Target, an anti-sigma factor antagonist: MTPESDDRAPEPPAANPYARTRVDGGFTVVAAAGELDLATAGFLAEHLDAATATARPDVLVDLRGVEFFDCSGLRVLCRADSRAREQGGRLRVVTDDPRLHRLLRATGLWARFTPLPAIPRAQ

Starting nanobody: EVQLVESGGGLVQPGRSLTLSCAASGFSVRSRIMGWYRQAPGKQRELVAAIQLDITLYADSVKGRFTISRDNAKNSIYLQMNSLRPEDTALYYCAAMLSLYSDVEYWGQGTQVTVSS

Here is the predicted structure of the unmutated complex.
Amino acid sequence: MTPESDDRAPEPPAANPYARTRVDGGFTVVAAAGELDLATAGFLAEHLDAATATARPDVLVDLRGVEFFDCSGLRVLCRADSRAREQGGRLRVVTDDPRLHRLLRATGLWARFTPLPAIPRAQ
Amino acid sequence: EVQLVESGGGLVQPGRSLTLSCAASGFSVRSRIMGWYRQAPGKQRELVAAIQLDITLYADSVKGRFTISRDNAKNSIYLQMNSLRPEDTALYYCAAMLSLYSDVEYWGQGTQVTVSS
Repeated sequence: MTPESDDRAPEPPAANPYARTRVDGGFTVVAAAGELDLATAGFLAEHLDAATATARPDVLVDLRGVEFFDCSGLRVLCRADSRAREQGGRLRVVTDDPRLHRLLRATGLWARFTPLPAIPRAQ
Repeated sequence: EVQLVESGGGLVQPGRSLTLSCAASGFSVRSRIMGWYRQAPGKQRELVAAIQLDITLYADSVKGRFTISRDNAKNSIYLQMNSLRPEDTALYYCAAMLSLYSDVEYWGQGTQVTVSS
């Protein structure tokens, strides 16, 4: 464990209407919900900053509860992905929305986020 | 009444540049998701570029060649198209949308770009 390190994982931020974090069998799951726009994307960012602050993070961002998603939301995801990779880990998204699938394919982000239709079982 | 009016289309040779403009009225472009779509004959309309505030997004096929920008004072967006190719030939539409998921809320009438030798 890493109780004395600056990279020790703190407790997740408190849940808010837009983001909730839990640990699930080796994954850190950040469930996003509601409308993710310029006014609200910061609430998701707070959770993703915490989730990617550890060494070798393995983060799943569950977007299935999101009703609205703009470029502010996408920027938050891209920044979190970059942070996870910088720490030797990874970030993936969970979404089955064909509109988001088309966007990710069109912009070349499909390979980066590896969209999953559901949260994988840990065992 | 909301209007989006595109201009700047035309016939150009491959390798040349063209700038498209879209003037918006009836709403502010400042914080809205604004974008350019294009539709080539026989193909579906596709996203080319989008902008919201300082965030830009591009289709893979145009990255490095096209630049979207916004002028809040003129309530307008632009598409600078460099190194044009015949496959960029299409009717280009200005669009305003609420979300990256949602259907486009407002479309312009379109401006034709034709790239041929």

The site centers on the target's loop V66–D70 and the helix carrying C71, L74 and R75. Target E35, L38 and the stretch from D97 to L109 also contribute, giving a mix of hydrophobic and charged surfaces. Mutations always refer to the nanobody, which is numbered sequentially rather than by an antibody scheme. All structures and binding effects here are computed, and none has been tested experimentally.

## Y58→R and S99→F

The starting design has no reliable pose, so its contacts are unknown. What follows from Y58→R in CDR2 together with S99→F in CDR3?

The variant comes out behind in the prediction. Its pose is also uncertain, and neither mutation can be blamed alone.

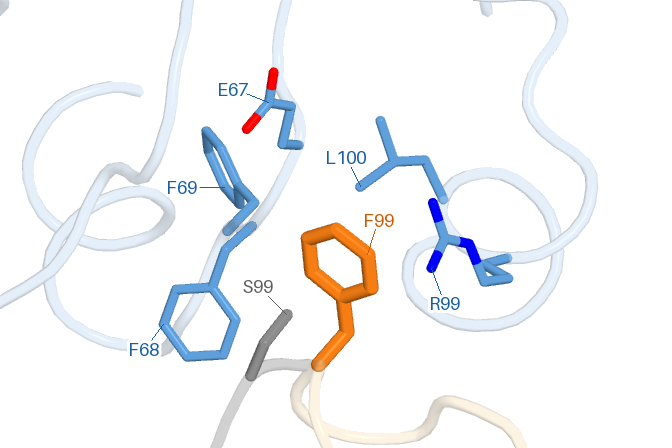
S99→F, with the old side chain gray, the new one orange, and target E67, F68, F69, R99 and L100 blue. Each close-up shows one of several predicted models, with close polar atoms joined by dashes; the discussion ignores those that don't recur across predictions.

## L100→T

How does the starting design respond to L100→T, which makes this CDR3 residue smaller and more polar?

Predicted affinity decreases. Lost hydrophobic surface may be responsible, but there is no dependable pose to check.

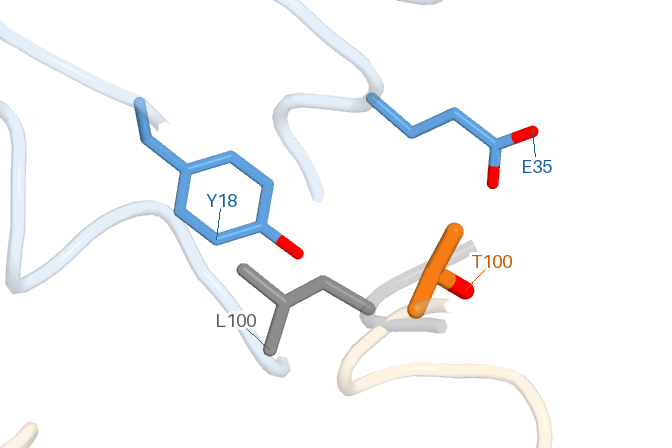
L100→T near target Y18 and E35, with the old binder overlaid on the new pose.

## S99→V

What if S99→V replaces a small polar CDR3 side chain with a branched, nonpolar one?

This is expected to hurt relative to the start. The binding mode remains unresolved and offers no explanation.

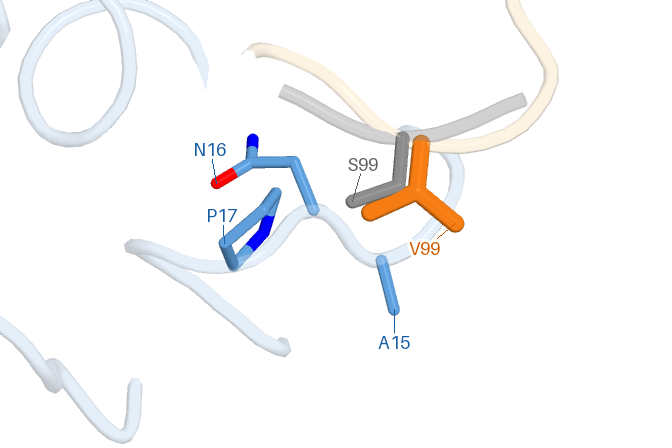
S99→V near target A15, N16 and P17, with the old binder overlaid on the new pose.

## L100→H and Y101→F

In CDR3, L100→H introduces a polar ring and Y101→F removes a hydroxyl. How does the pair fare?

It falls behind the start in the prediction. The pose is still uncertain, and the two effects cannot be separated.

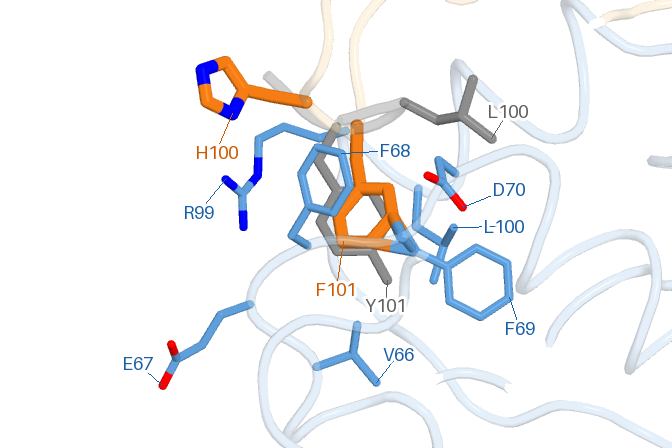
L100→H and Y101→F beside target V66–D70, R99 and L100.

## L98→R

What does L98→R do by placing a positive charge in CDR3?

Predicted affinity increases, making this the best design so far. The nanobody now has a credible pose, with CDR3 along the target loop around F69. Its R98 makes no consistent target contact, so the benefit may be indirect, perhaps because arginine suits an exposed position better than leucine.

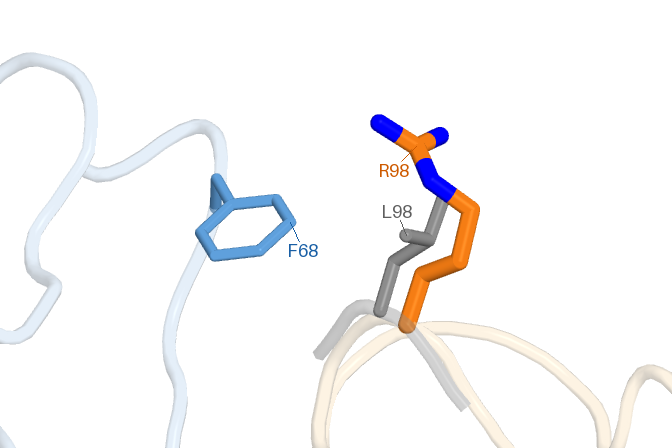
L98→R beside target F68.

## R98→Q

With no stable target partner for the arginine, does the neutral replacement R98→Q matter?

It is expected to hurt, so arginine stays. Glutamine only grazes target F68. Elsewhere, binder D54 loses its salt bridge to target R75, and framework residues D60 and K63 lose hydrogen bonds to the target backbone at A106 and T107. Arginine may therefore influence how the whole nanobody sits.

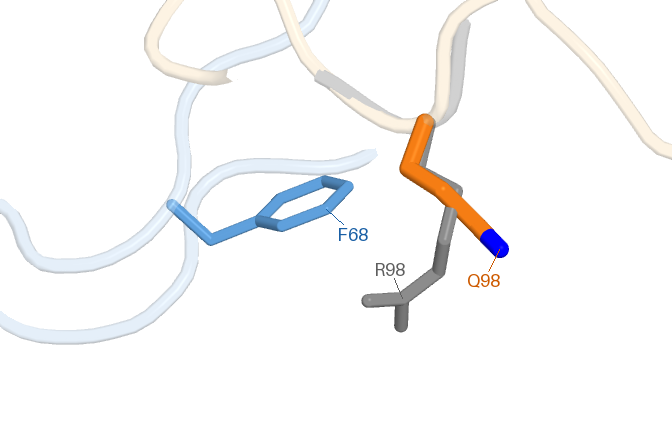
R98→Q beside target F68.

## I55→T

I55 in CDR2 rests against target C71, S72 and R75. What happens with I55→T?

Predicted affinity decreases sharply, and the pose becomes uncertain. Threonine keeps the branched shape but probably supplies too little nonpolar surface to cover this part of the helix.

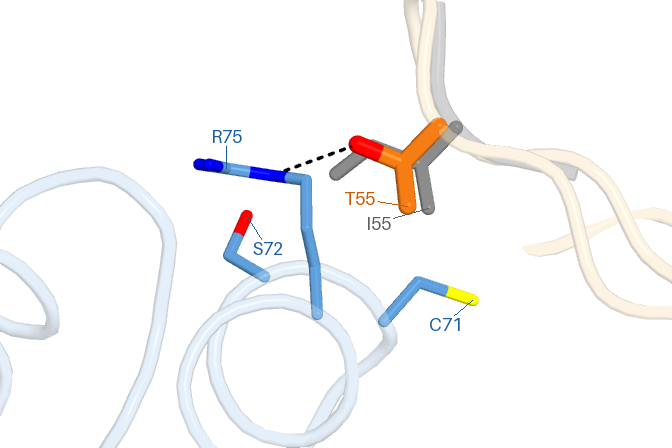
I55→T with target C71, S72 and R75.

## Y58→P

Y58 in CDR2 only brushes target T107. How does Y58→P compare?

It comes out far behind in the prediction, with no reliable pose. Proline restricts the backbone and lacks an amide hydrogen, so it may distort the strand that positions neighboring contact residues.

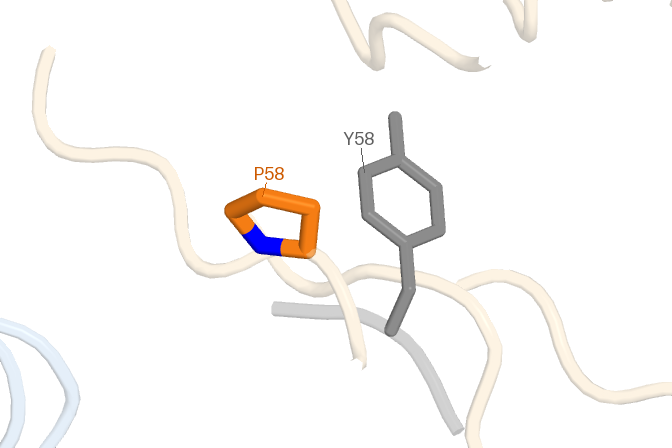
Y58→P, with no target residue close enough to be drawn.

## S99→G and Y101→I

Binder S99 contacts target F68 and hydrogen-bonds to the F69 backbone. Binder Y101 lies against target V66–F69 and L100, with a backbone hydrogen bond to target R99. What do S99→G and Y101→I do together?

They are expected to hurt greatly, and the pose is unresolved. Losing tyrosine's broad ring is a plausible cause, though this pair does not isolate it.

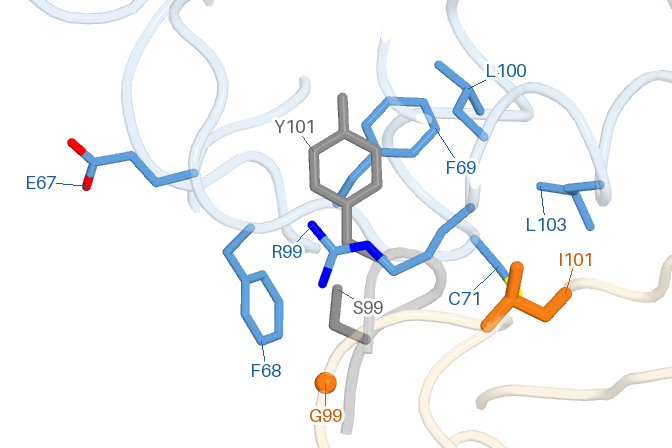
S99→G and Y101→I overlaid on the earlier pose, near target E67–F69, R99 and L100.

## L57→S

L57 in CDR2 nestles against target L74, L103 and T107. What is the effect of L57→S?

The variant lands far behind in the prediction and cannot be placed reliably. Serine is probably too short and polar for this largely hydrophobic patch.

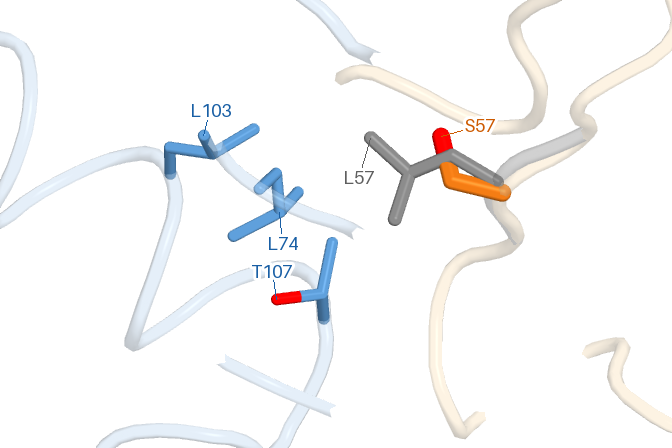
L57→S overlaid on the earlier pose, with target L74, L103 and T107.

## L100→R

Binder L100 forms a backbone-to-backbone hydrogen bond with target F69 and contacts target F69–C71, L74 and L103. How does L100→R fare?

Predicted affinity decreases steeply, leaving no trustworthy pose. Arginine could offer the same backbone bond, but burying its charge among nonpolar side chains is likely costly.

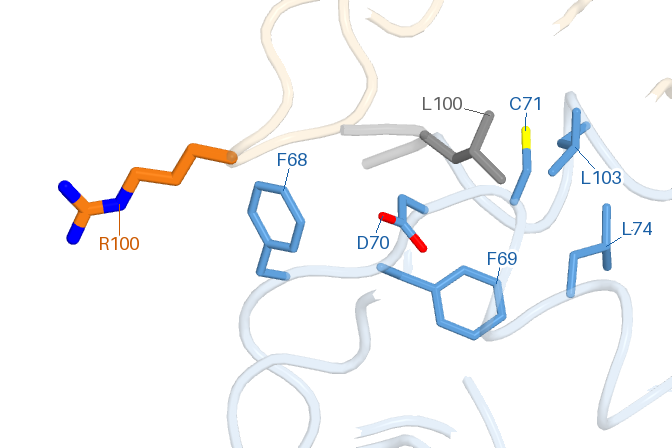
L100→R overlaid on the earlier pose, with target F68–C71, L74 and L103.

## I33→E

I33 in CDR1 sits against target D70. What does I33→E change?

It is expected to hurt badly, and the pose becomes unclear. Repulsion between the new carboxylate and the target's aspartate may add to the loss of isoleucine's fit.

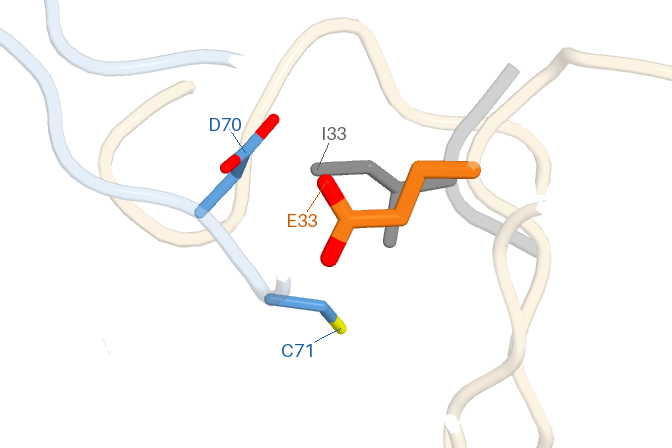
I33→E with target D70 and C71.

## S99→G and S102→T

In CDR3, S99 touches target F68 and bonds to the F69 backbone, while S102 just reaches target R99. What happens when S99→G is paired with S102→T?

The variant comes out far ahead in the prediction and becomes the best design so far. Glycine gives up the hydrogen bond and only skims the target loop, but binder T102 and R98 both settle against target F68. R98 also gains a salt bridge to target E35, and binder D60 trades packing against target G108 for a hydrogen bond to its backbone. Binder L100 and Y101 lose contact with target L103 and V66, respectively.

Glycine's flexibility and threonine's extra methyl may together let CDR3 reseat itself, though neither can be credited alone.

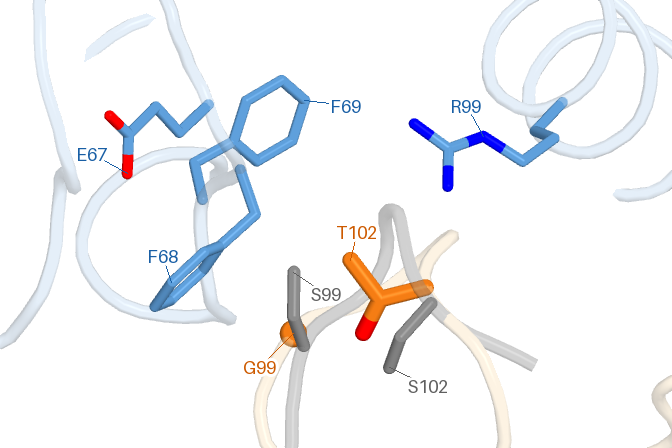
S99→G and S102→T with target E67, F68, F69 and R99.

## L57→K

Binder L57 now contacts target L74 and T107. How does the longer, charged side chain of L57→K fare?

Predicted affinity decreases greatly, and no clear pose emerges. Taken with the serine variant, this suggests that the patch needs hydrophobic character, which length alone cannot replace.

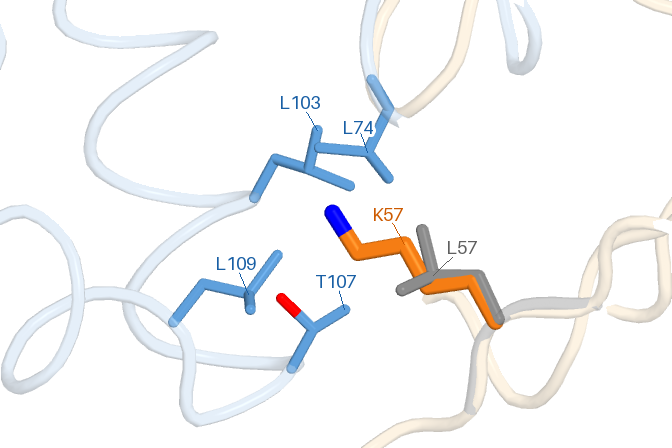
L57→K overlaid on the earlier pose, with target L74, L103, T107 and L109.

## I33→Y

Binder I33 still rests on target D70. What if I33→Y puts an aromatic ring there?

The variant falls far behind in the prediction, with its placement uncertain. Tyrosine is uncharged, so repulsion cannot explain both results here. A compact, nonpolar side chain seems to fit best.

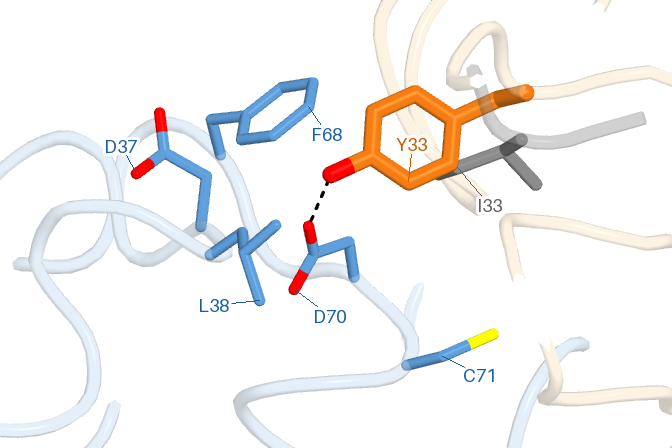
I33→Y with target D37, L38, F68, D70 and C71.

## I55→L and G99→V

Binder I55 contacts target C71 and R75, while binder G99 lightly touches target F68 and F69. What comes of I55→L with G99→V?

The pair is expected to hurt severely and yields no dependable pose. Leucine's different branching may fit the helix poorly, valine may crowd or stiffen CDR3, or both may contribute.

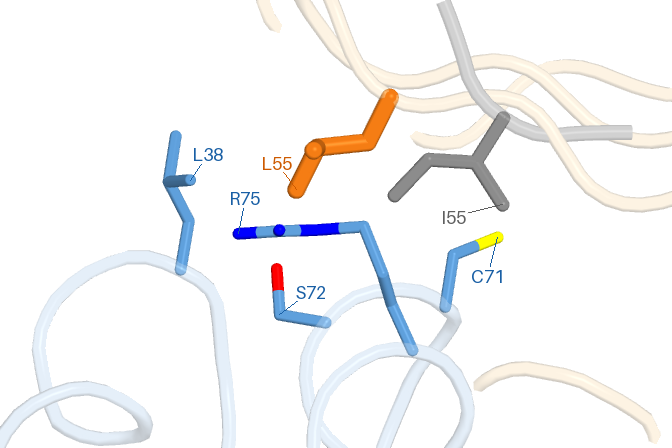
I55→L with target L38, C71, S72 and R75.

## L100→N

Binder L100 retains its backbone bond to target F69 and lies against target F69–C71 and L74. What does the similarly sized replacement L100→N do?

Predicted affinity decreases sharply, and the pose is indeterminate. Like threonine and arginine, asparagine is more polar than leucine, which points to a need for hydrophobic packing here.

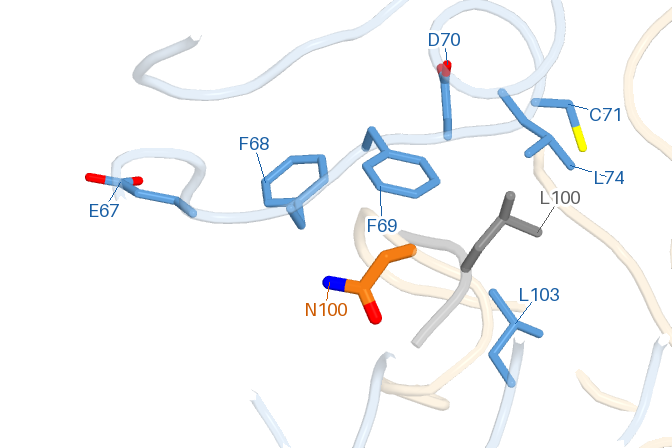
L100→N overlaid on the earlier pose, with target E67–C71, L74 and L103.

## L53→Y

L53 in CDR2 leans on target L38. How does L53→Y compare?

It is expected to help and is carried forward. Tyrosine also rests on target L38, so no new partner explains the gain, although its ring may cover the leucine more fully.

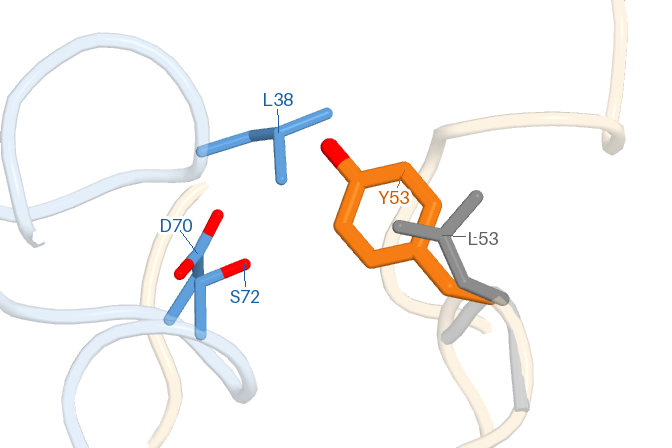
L53→Y with target L38, D70 and S72.

## What this target wants

The best design overall carries L53→Y, L98→R, S99→G and S102→T. It comes out far ahead of the start in the prediction, with a confidently modeled interface.

Its sequence: EVQLVESGGGLVQPGRSLTLSCAASGFSVRSRIMGWYRQAPGKQRELVAAIQYDITLYADSVKGRFTISRDNAKNSIYLQMNSLRPEDTALYYCAAMRGLYTDVEYWGQGTQVTVSS

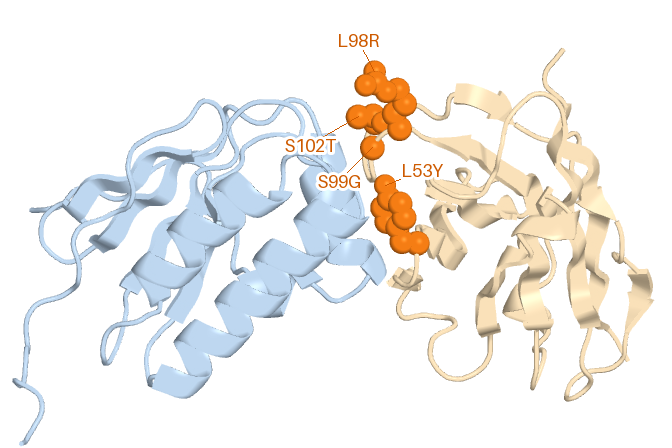
The final complex, with the target pale blue, the binder pale orange, and side chains that differ from the start as orange spheres.

The predictions favor a CDR3 that lies along the target's central loop. Leucine at binder position 100 pairs with the backbone of target F69 and reaches L74, while binder Y101 spans target F68, F69, D97, R99, L100 and L103. Arginine is preferred at binder position 98, where it pairs with target E35 once glycine at 99 and threonine at 102 are in place.

Around this core, the models favor close-fitting, mostly nonpolar side chains: isoleucine at 33 against target D70, tyrosine at 53 against target L38, isoleucine at 55 against target C71 and R75, and leucine at 57 against target L74 and T107. Polar links complete the interface, though no variant tests them directly. Binder Q52 bonds to target D70 and the C71 backbone, binder D54 pairs with target R75, and framework D60 and K63 hold the target backbone at A106–G108.

The predictions argue against polar or charged replacements at binder positions 55, 57 and 100, an acid or bulky ring at 33, proline at 58 and valine at 99. They also lean toward keeping tyrosine at 101, although it is only ever replaced alongside another mutation.